# Substitutions in an antibody Fv modelled against an actinomycete integrase

The starting design was an antibody Fv set against a mostly helical face of an integrase from Actinomycetes, possibly a single domain of that protein.

Target: MTNHQPDADPDATIARTAVYEYLTARSEHWRQLAIATHDGDRQAIYHAAENRLTRWREQGTLDSWVANDVLEAAKQNAAREHSEALATPVGSAVSEAAVQRVQAIRRWCRAQGYVLSDDVTEGE

Starting design: VH: EVKLLESGPGLVQPSQTLSLTCTVSGFSLTDYALSWVRQPPGKGLEWIAAIWWDGIKLYNSALKSRLSINRDTSKSQVFLKMNSLQTEDTAIYFCTRSMSGFRKEYWGPGTMVTVSS VL: DIQMTQSPPSLSASLGDKVTITCQASQDISIYLAWYQQKPGKAPRQLIRYAELLSLGTPSRFSGSGSGRDFSFSISNVASEDIASYYCLQSYLGYTFGAGTKLEIK

Modelled complex:
């Protein structure tokens, strides 16, 4: 049995998918880069990325800086989807869906207690 | 709108060098990896090479000694060169955009390259 | 180099069937496997990445599973528009496509 409950919380489903995508993409990138260059420092970066993915898969936990990176990647993706969607008649629905994913991830991160850079100015 | 378009010589002779260009629009090469993939007529897909958004290059190990991938980000172009062509290099050559984990992958329509004397 | 053994090489199905295609890697590739669809005369389209994640625009009747060396791809409720060749791609060490599976409708 997996440790996720997608039916119970749609924000958690969206956020967990985004986290998994982010972490697997980062691990893939650094592994391929380390292989291509045979670089020991890049091998260490790859292993750190893989450890974060493994921790997530096994424990479902992140450091706050990782949660911030996931949110920032989602914002960048939404901006690119918006730009690409403006060229099509159905583009506004696609763009709005991307914004809603960003909002779901932000709400989930707050609920988990991650410290987000978006929230730091509120504590001043 | 995202578009990719391959261009190349069509017909080349054995032992010559293949030069292919992928011209892209609707996105920046500094944000996405681009790959070249080929397909001989009636056969399967073969990944050839990639250039990542940070400029790092990857090559199919079986072809690496004959390949060079480069880009000009200001012209939105990616280039593939393949030396010492043989008839077995006859294929449709595709360029494709991917970004790890986030976006719909885009492909060009492909360009046919025939290696024949 | 990593080899990908894709089965079956061809598959015939009736409309509404569920079909399953498999890929086996020559070594453990974790979850770094994608599935592609290619219709005759067209460029390939990525359907699934990281073994199980649907790419943008992929209908939910497509699914993928697996990790390590053994991976499966399924189409539920096969439709006429699913006539295509299907390929797995590993991205763990370089990039290697499987040999492909041609799906036909009876």
């Amino acid at each position: 049995m997996t440790n996720h409950q997608p039916d119970a919380d749609p924000d958690a489903t969206i956020a967990r998918t985004a986290v998994y995508e982010y972490l697997t993409a980062r691990s893939e990138h650094w592994r391929q880069l380390a292989i291509a260059t045979h670089d020991g420092d890049r091998q260490a970066i790859y292993h750190a990325a893989e450890n974060r993915l493994t921790r997530w898969r096994e424990q479902g936990t992140l450091d706050s800086w990782v949660a911030n990176d996931v949110l920032e990647a989602a914002k960048q993706n939404a901006a690119r989807e918006h730009s690409e969607a403006l060229a099509t008649p159905v583009g506004s629905a696609v763009s709005e869906a991307a914004v809603q994913r960003v909002q779901a991830i932000r709400r989930w991160c707050r609920a988990q207690g991650y410290v987000l850079s978006d929230d730091v100015t509120e504590g001043e | 709108e995202v578009k990719l378009l391959e261009s190349g010589p069509g017909l080349v002779q054995p032992s010559q060098t293949l030069s292919l260009t992928c011209t892209v629009s609707g996105f920046s090469l500094t944000d996405y990896a681009l790959s070249w993939v080929r397909q001989p007529p009636g056969k399967g897909l073969e990944w050839i090479a990639a250039i990542w958004w940070d400029g790092i290059k990857l090559y199919n190990s079986a072809l690496k000694s004959r390949l060079s991938i480069n880009r000009d980000t200001s012209k939105s172009q990616v280039f593939l060169k393949m030396n010492s062509l043989q008839t077995e290099d006859t294929a449709i050559y595709f360029c494709t955009r991917s970004m790890s984990g986030f976006r719909k992958e885009y492909w060009g329509p492909g360009t046919m390259v025939t290696v024949s004397s | 180099d990593i080899q990908m053994t894709q089965s079956p090489p061809s598959l015939s199905a009736s409309l509404g069937d569920k079909v399953t295609i498999t890929c086996q890697a020559s070594q453990d590739i974790s979850i770094y496997l994608a599935w592609y669809q290619q219709k005759p005369g067209k460029a390939p389209r990525q359907l699934i990445r990281y073994a199980e994640l649907l790419s943008l625009g992929t209908p939910s009747r497509f699914s993928g599973s697996g990790s390590g060396r053994d991976f499966s791809f399924s189409i539920s409720n096969v439709a006429s528009e699913d006539i295509a060749s299907y390929y797995c791609l590993q991205s763990y060490l370089g990039y290697t496509f499987g040999a492909g599976t041609k799906l036909e409708i009876k």

Every structure and effect described here came from computational prediction rather than measurement. Antibody residues are marked HC (heavy chain) or LC (light chain) and numbered sequentially along each chain; unmarked residues are the target's.

The LC loops lay along the helix from Tyr20 to Ile35, where LC Tyr50 and LC Ser91 hydrogen-bonded to Glu28 and LC backbone groups met Arg31 and Gln32. HC Trp52 and HC Trp53 rested against His29. Two salt bridges joined LC Arg49 to Glu21 and HC Arg97 to Glu84.

## HC aspartate 54 to glutamate

HC aspartate 54 to glutamate gave a far better predicted binder. The aspartate had only grazed His29 and Leu33, whereas the glutamate hydrogen-bonded to His29, probably because its extra methylene brought the carboxylate within reach. Although HC Trp52 lost contact with Gln32, this mutant became the running best.

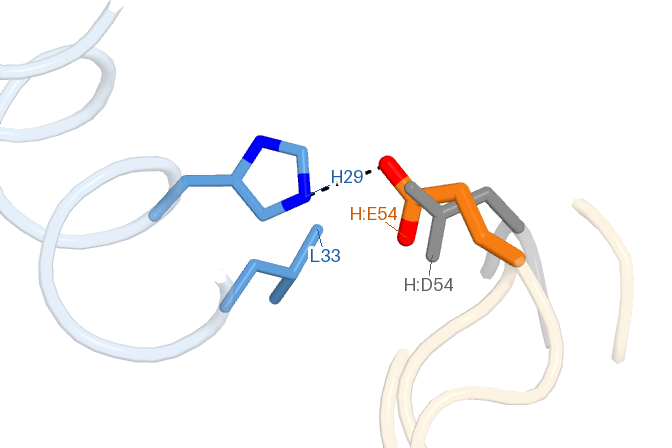
HC aspartate 54 (gray, old) to glutamate (orange, new), beside the target's His29 and Leu33 (blue). The close-ups each come from a single predicted structure, whose polar contacts are dashed; the description keeps to bonds found in a majority of the models.

## LC serine 91 to glycine

Carrying LC serine 91 to glycine, the Fv was predicted to bind far more weakly than the running best. The serine had hydrogen-bonded to Glu28 and, through its backbone, to Gln32. The mutant had no reliable placement, perhaps because glycine left a gap or loosened the loop.

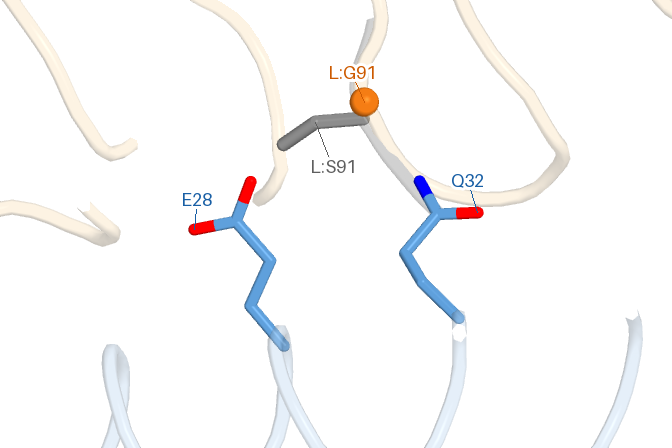
LC serine 91 to glycine, with Glu28 and Gln32.

## HC tyrosine 32 to isoleucine and LC tyrosine 50 to glutamate

Together, HC tyrosine 32 to isoleucine and LC tyrosine 50 to glutamate were expected to weaken the complex greatly. No dependable pose emerged. HC Tyr32 had hydrogen-bonded to Glu84, while LC Tyr50 had covered Tyr20, Thr24, Ala25 and Glu28. A new carboxylate near Glu28 might be repelled, but neither substitution was tested alone.

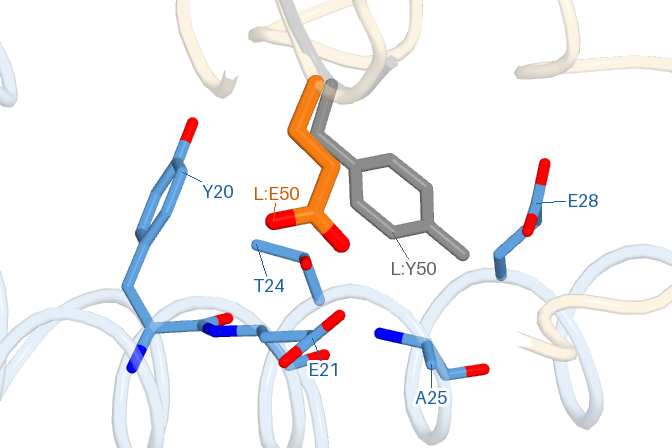
LC tyrosine 50 to glutamate, overlaid on the earlier pose, with Tyr20, Glu21, Thr24, Ala25 and Glu28.

## LC arginine 49 to leucine and LC tyrosine 95 to aspartate

LC arginine 49 to leucine with LC tyrosine 95 to aspartate made a far worse predicted binder, whose position was uncertain. Leucine could not form the salt bridge to Glu21, and aspartate lacked the ring that had lain against Gln32. Either loss could have mattered.

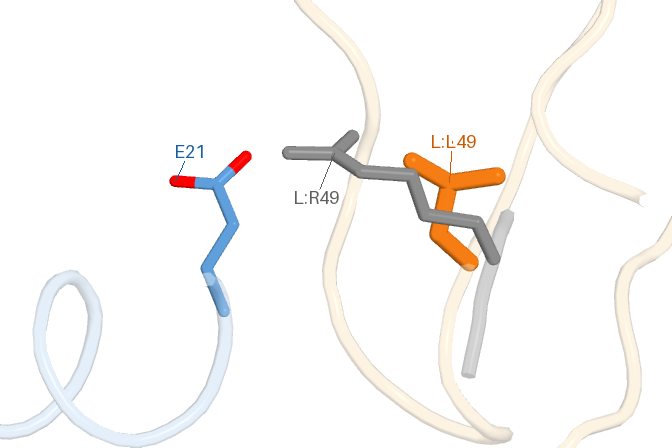
LC arginine 49 to leucine, overlaid on the earlier pose, with Glu21.

## HC isoleucine 56 to leucine and LC glycine 94 to proline

With HC isoleucine 56 to leucine and LC glycine 94 to proline, modelled binding fell far below the running best. Leucine still touched Leu33 and Thr37, and proline kept the backbone hydrogen bond to Gln32. HC Arg103 gained a salt bridge to Glu21, while HC Leu58 left Ala36 and LC Tyr95 left Gln32. These shifts did not readily explain so large a drop.

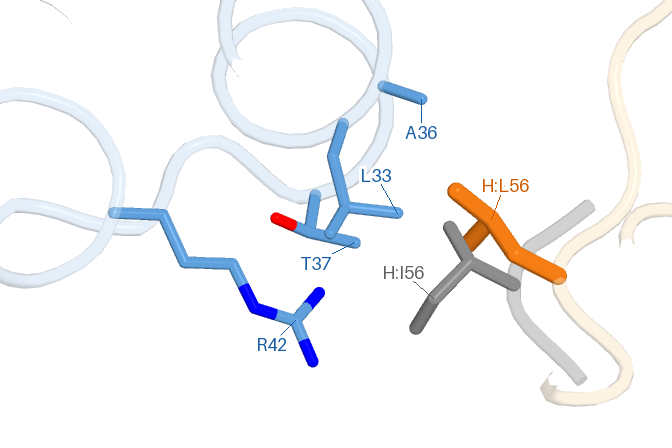
HC isoleucine 56 to leucine, with Leu33, Ala36, Thr37 and Arg42.

## LC serine 91 to tyrosine and LC glycine 94 to valine

LC serine 91 to tyrosine plus LC glycine 94 to valine was expected to destabilize the complex severely. Both original residues had bonded to Gln32 through their backbones, and the mutant could not be placed with confidence. The added bulk at either position may have distorted the loop.

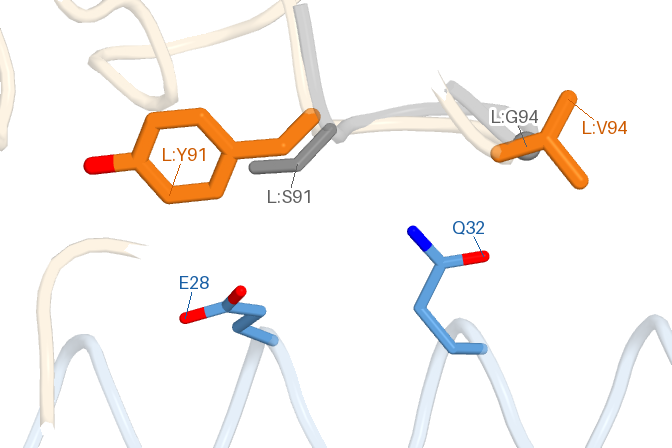
LC serine 91 to tyrosine and LC glycine 94 to valine, with Glu28 and Gln32.

## HC tryptophan 52 to histidine and HC glutamate 54 to phenylalanine

HC tryptophan 52 to histidine with HC glutamate 54 to phenylalanine yielded a much poorer predicted binder. Both new rings touched Leu33, but His29 lost the tryptophan's packing and the glutamate's hydrogen bond, a plausible cause. Farther away, HC Tyr32 released Glu84 and HC Phe102 left Asn77.

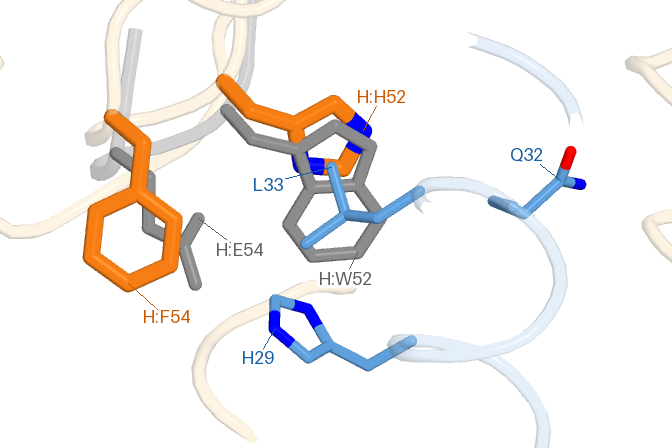
HC tryptophan 52 to histidine and HC glutamate 54 to phenylalanine, with His29, Gln32 and Leu33.

## LC tyrosine 95 to phenylalanine

Carrying LC tyrosine 95 to phenylalanine, the Fv was predicted to bind about as well as the running best, which was retained. Either ring packed against Gln32, suggesting that the hydroxyl was dispensable. HC Trp52 replaced HC Leu58 against Gln32 and gained a hydrogen bond to His29.

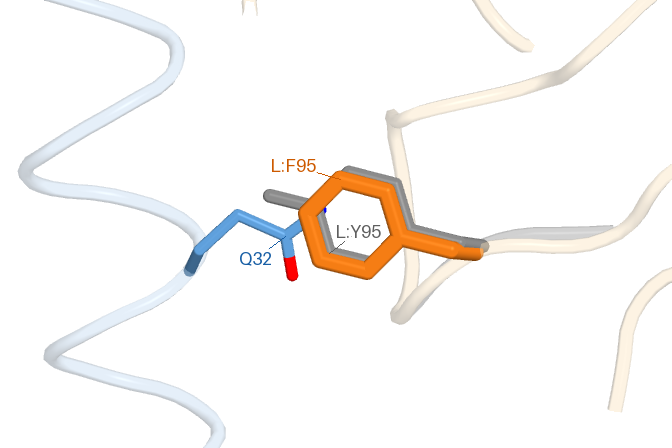
LC tyrosine 95 to phenylalanine, with Gln32.

## LC serine 91 to proline

LC serine 91 to proline was expected to weaken the complex sharply. Proline kept the backbone bond to Gln32 and packed against Glu28 instead of hydrogen-bonding to it. HC Trp52 reached Gln32, but LC Tyr95 left it and HC Phe102 left Asn77. The rigid ring may have strained the loop.

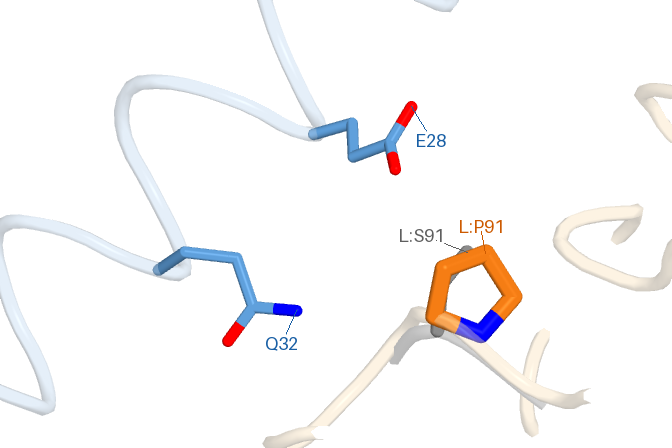
LC serine 91 to proline, with Glu28 and Gln32.

## HC glutamate 54 to tyrosine

HC glutamate 54 to tyrosine produced a far worse predicted binder, with no trustworthy pose. The carboxylate that had bonded to His29 was gone. Together with the aspartate and phenylalanine results, this suggested that the site favored a flexible acceptor of sufficient reach over an aromatic ring.

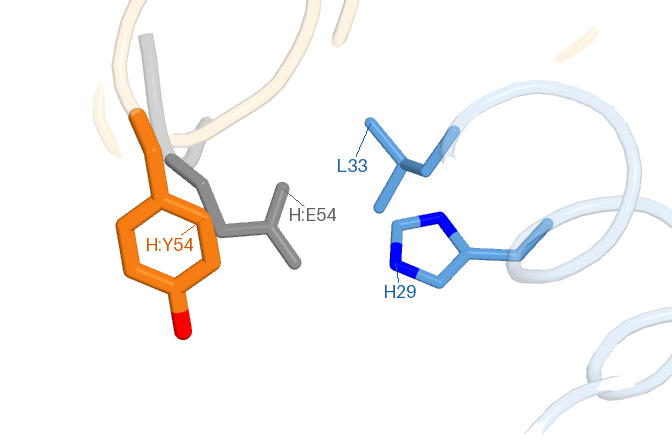
HC glutamate 54 to tyrosine, with His29 and Leu33.

## LC serine 91 to leucine

With LC serine 91 to leucine, predicted binding roughly matched the running best, which stayed in place. Leucine packed against Glu28 and made backbone bonds to Arg31 and Gln32. LC Tyr95 gained a hydrogen bond to Glu28, perhaps compensating for the serine's, while HC Trp52 reached Gln32 and HC Phe102 left Asn77. The serine hydroxyl thus seemed replaceable, so the glycine and proline results more likely reflected loop shape.

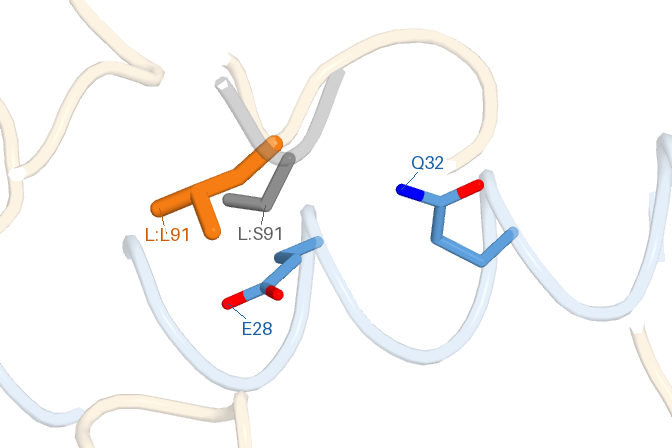
LC serine 91 to leucine, with Glu28 and Gln32.

## HC leucine 58 to isoleucine and LC tyrosine 95 to threonine

HC leucine 58 to isoleucine with LC tyrosine 95 to threonine was expected to weaken the complex. Isoleucine kept Gln32 but lost Ala36, and threonine, possibly too short, made no lasting target contact. The HC Tyr32 bond to Glu84 also disappeared. New contacts from HC Trp52 to Gln32 and HC Arg103 to Glu21 apparently did not compensate.

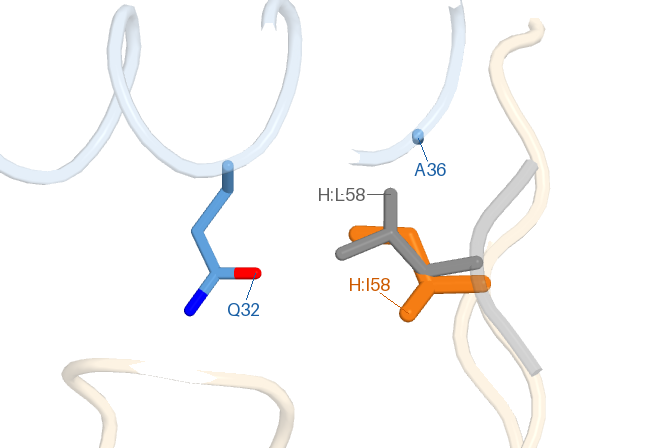
HC leucine 58 to isoleucine, with Gln32 and Ala36.

## HC arginine 103 to glycine and LC leucine 93 to isoleucine

HC arginine 103 to glycine with LC leucine 93 to isoleucine gave a better predicted binder and a new running best. The arginine had held no stable contact, and glycine merely brushed Asn77. Isoleucine packed against Ile35, as leucine had. The contacts did not explain the gain or show which substitution supplied it.

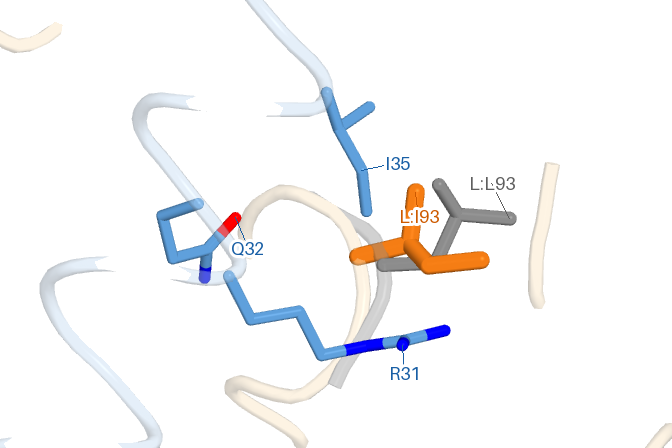
LC leucine 93 to isoleucine, with Arg31, Gln32 and Ile35.

## HC leucine 58 to threonine and LC isoleucine 31 to valine

Carrying HC leucine 58 to threonine and LC isoleucine 31 to valine, the Fv was predicted to bind more strongly than the running best, and replaced it. Both smaller side chains gave up packing: threonine only skimmed Gln32 and Ala36, and valine, once isoleucine's hold on Thr24 was gone, skimmed Tyr20, Thr24 and Arg57. LC Tyr50 gained packing against Tyr20, so trimming either position may have let neighbors settle closer.

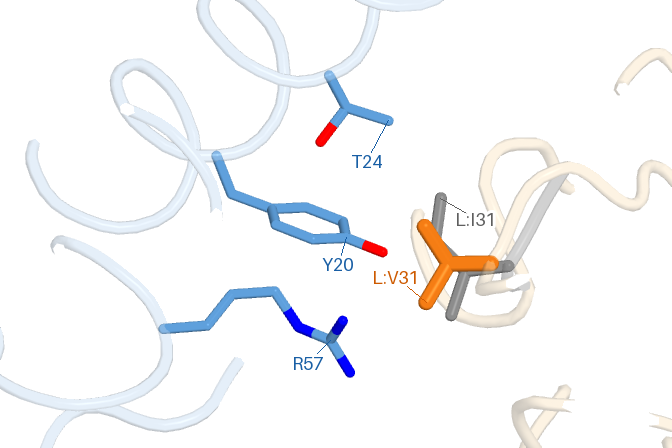
LC isoleucine 31 to valine, with Tyr20, Thr24 and Arg57.

## HC tyrosine 32 to tryptophan and LC tyrosine 32 to phenylalanine

HC tyrosine 32 to tryptophan with LC tyrosine 32 to phenylalanine was expected to leave the complex about as stable, and was not adopted. Tryptophan exchanged the Glu84 hydrogen bond for packing against Arg80. Phenylalanine lost the Ser27 bond and Arg31 contact but lay against Thr24, Ser27 and Glu28. LC Val31 and LC Ser91 gained packing against Tyr20 and Glu28, respectively, perhaps offsetting the lost bonds.

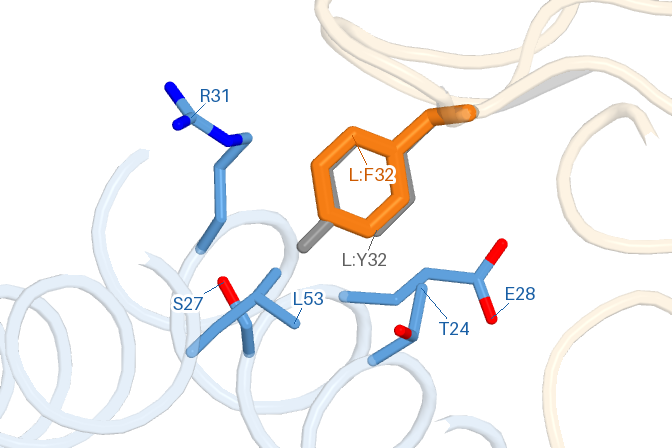
LC tyrosine 32 to phenylalanine, with target residues including Thr24, Ser27, Glu28 and Arg31.

## The resulting design and the target's preferences

The best design overall carried HC Glu54, HC Thr58, HC Gly103, LC Val31 and LC Ile93. It was predicted to bind far better than the start, with a confidently modelled interface.

Final design: VH: EVKLLESGPGLVQPSQTLSLTCTVSGFSLTDYALSWVRQPPGKGLEWIAAIWWEGIKTYNSALKSRLSINRDTSKSQVFLKMNSLQTEDTAIYFCTRSMSGFGKEYWGPGTMVTVSS VL: DIQMTQSPPSLSASLGDKVTITCQASQDISVYLAWYQQKPGKAPRQLIRYAELLSLGTPSRFSGSGSGRDFSFSISNVASEDIASYYCLQSYIGYTFGAGTKLEIK

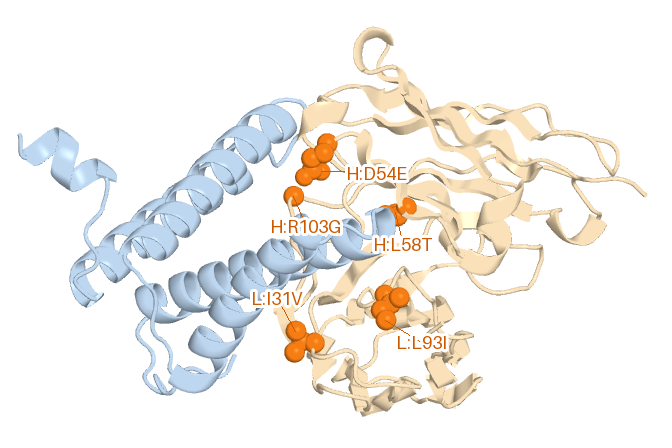
The final complex, with the target pale blue, the binder pale orange and the substituted side chains as orange spheres.

The predictions favored a binder that followed the helix from Tyr20 to Thr37. The clearest preference was at His29, for glutamate at HC 54, with tryptophans at HC 52 and 53 alongside. The best design also kept LC Tyr50 over Thr24 and Glu28, aliphatic side chains against Leu33 and Ile35, and arginines opposite Glu21 and Glu84, although none was tested singly.

Around Gln32, the predictions favored an undisturbed LC loop offering backbone hydrogen bonds, with serine or leucine at LC 91, glycine at LC 94 and an aromatic ring at LC 95. Smaller residues suited HC 58, HC 103 and LC 31, on evidence from paired substitutions only. They disfavored aromatic rings at HC 54 and glycine or proline at LC 91, and, less certainly, larger residues at LC 94 and new acidic groups near Glu28.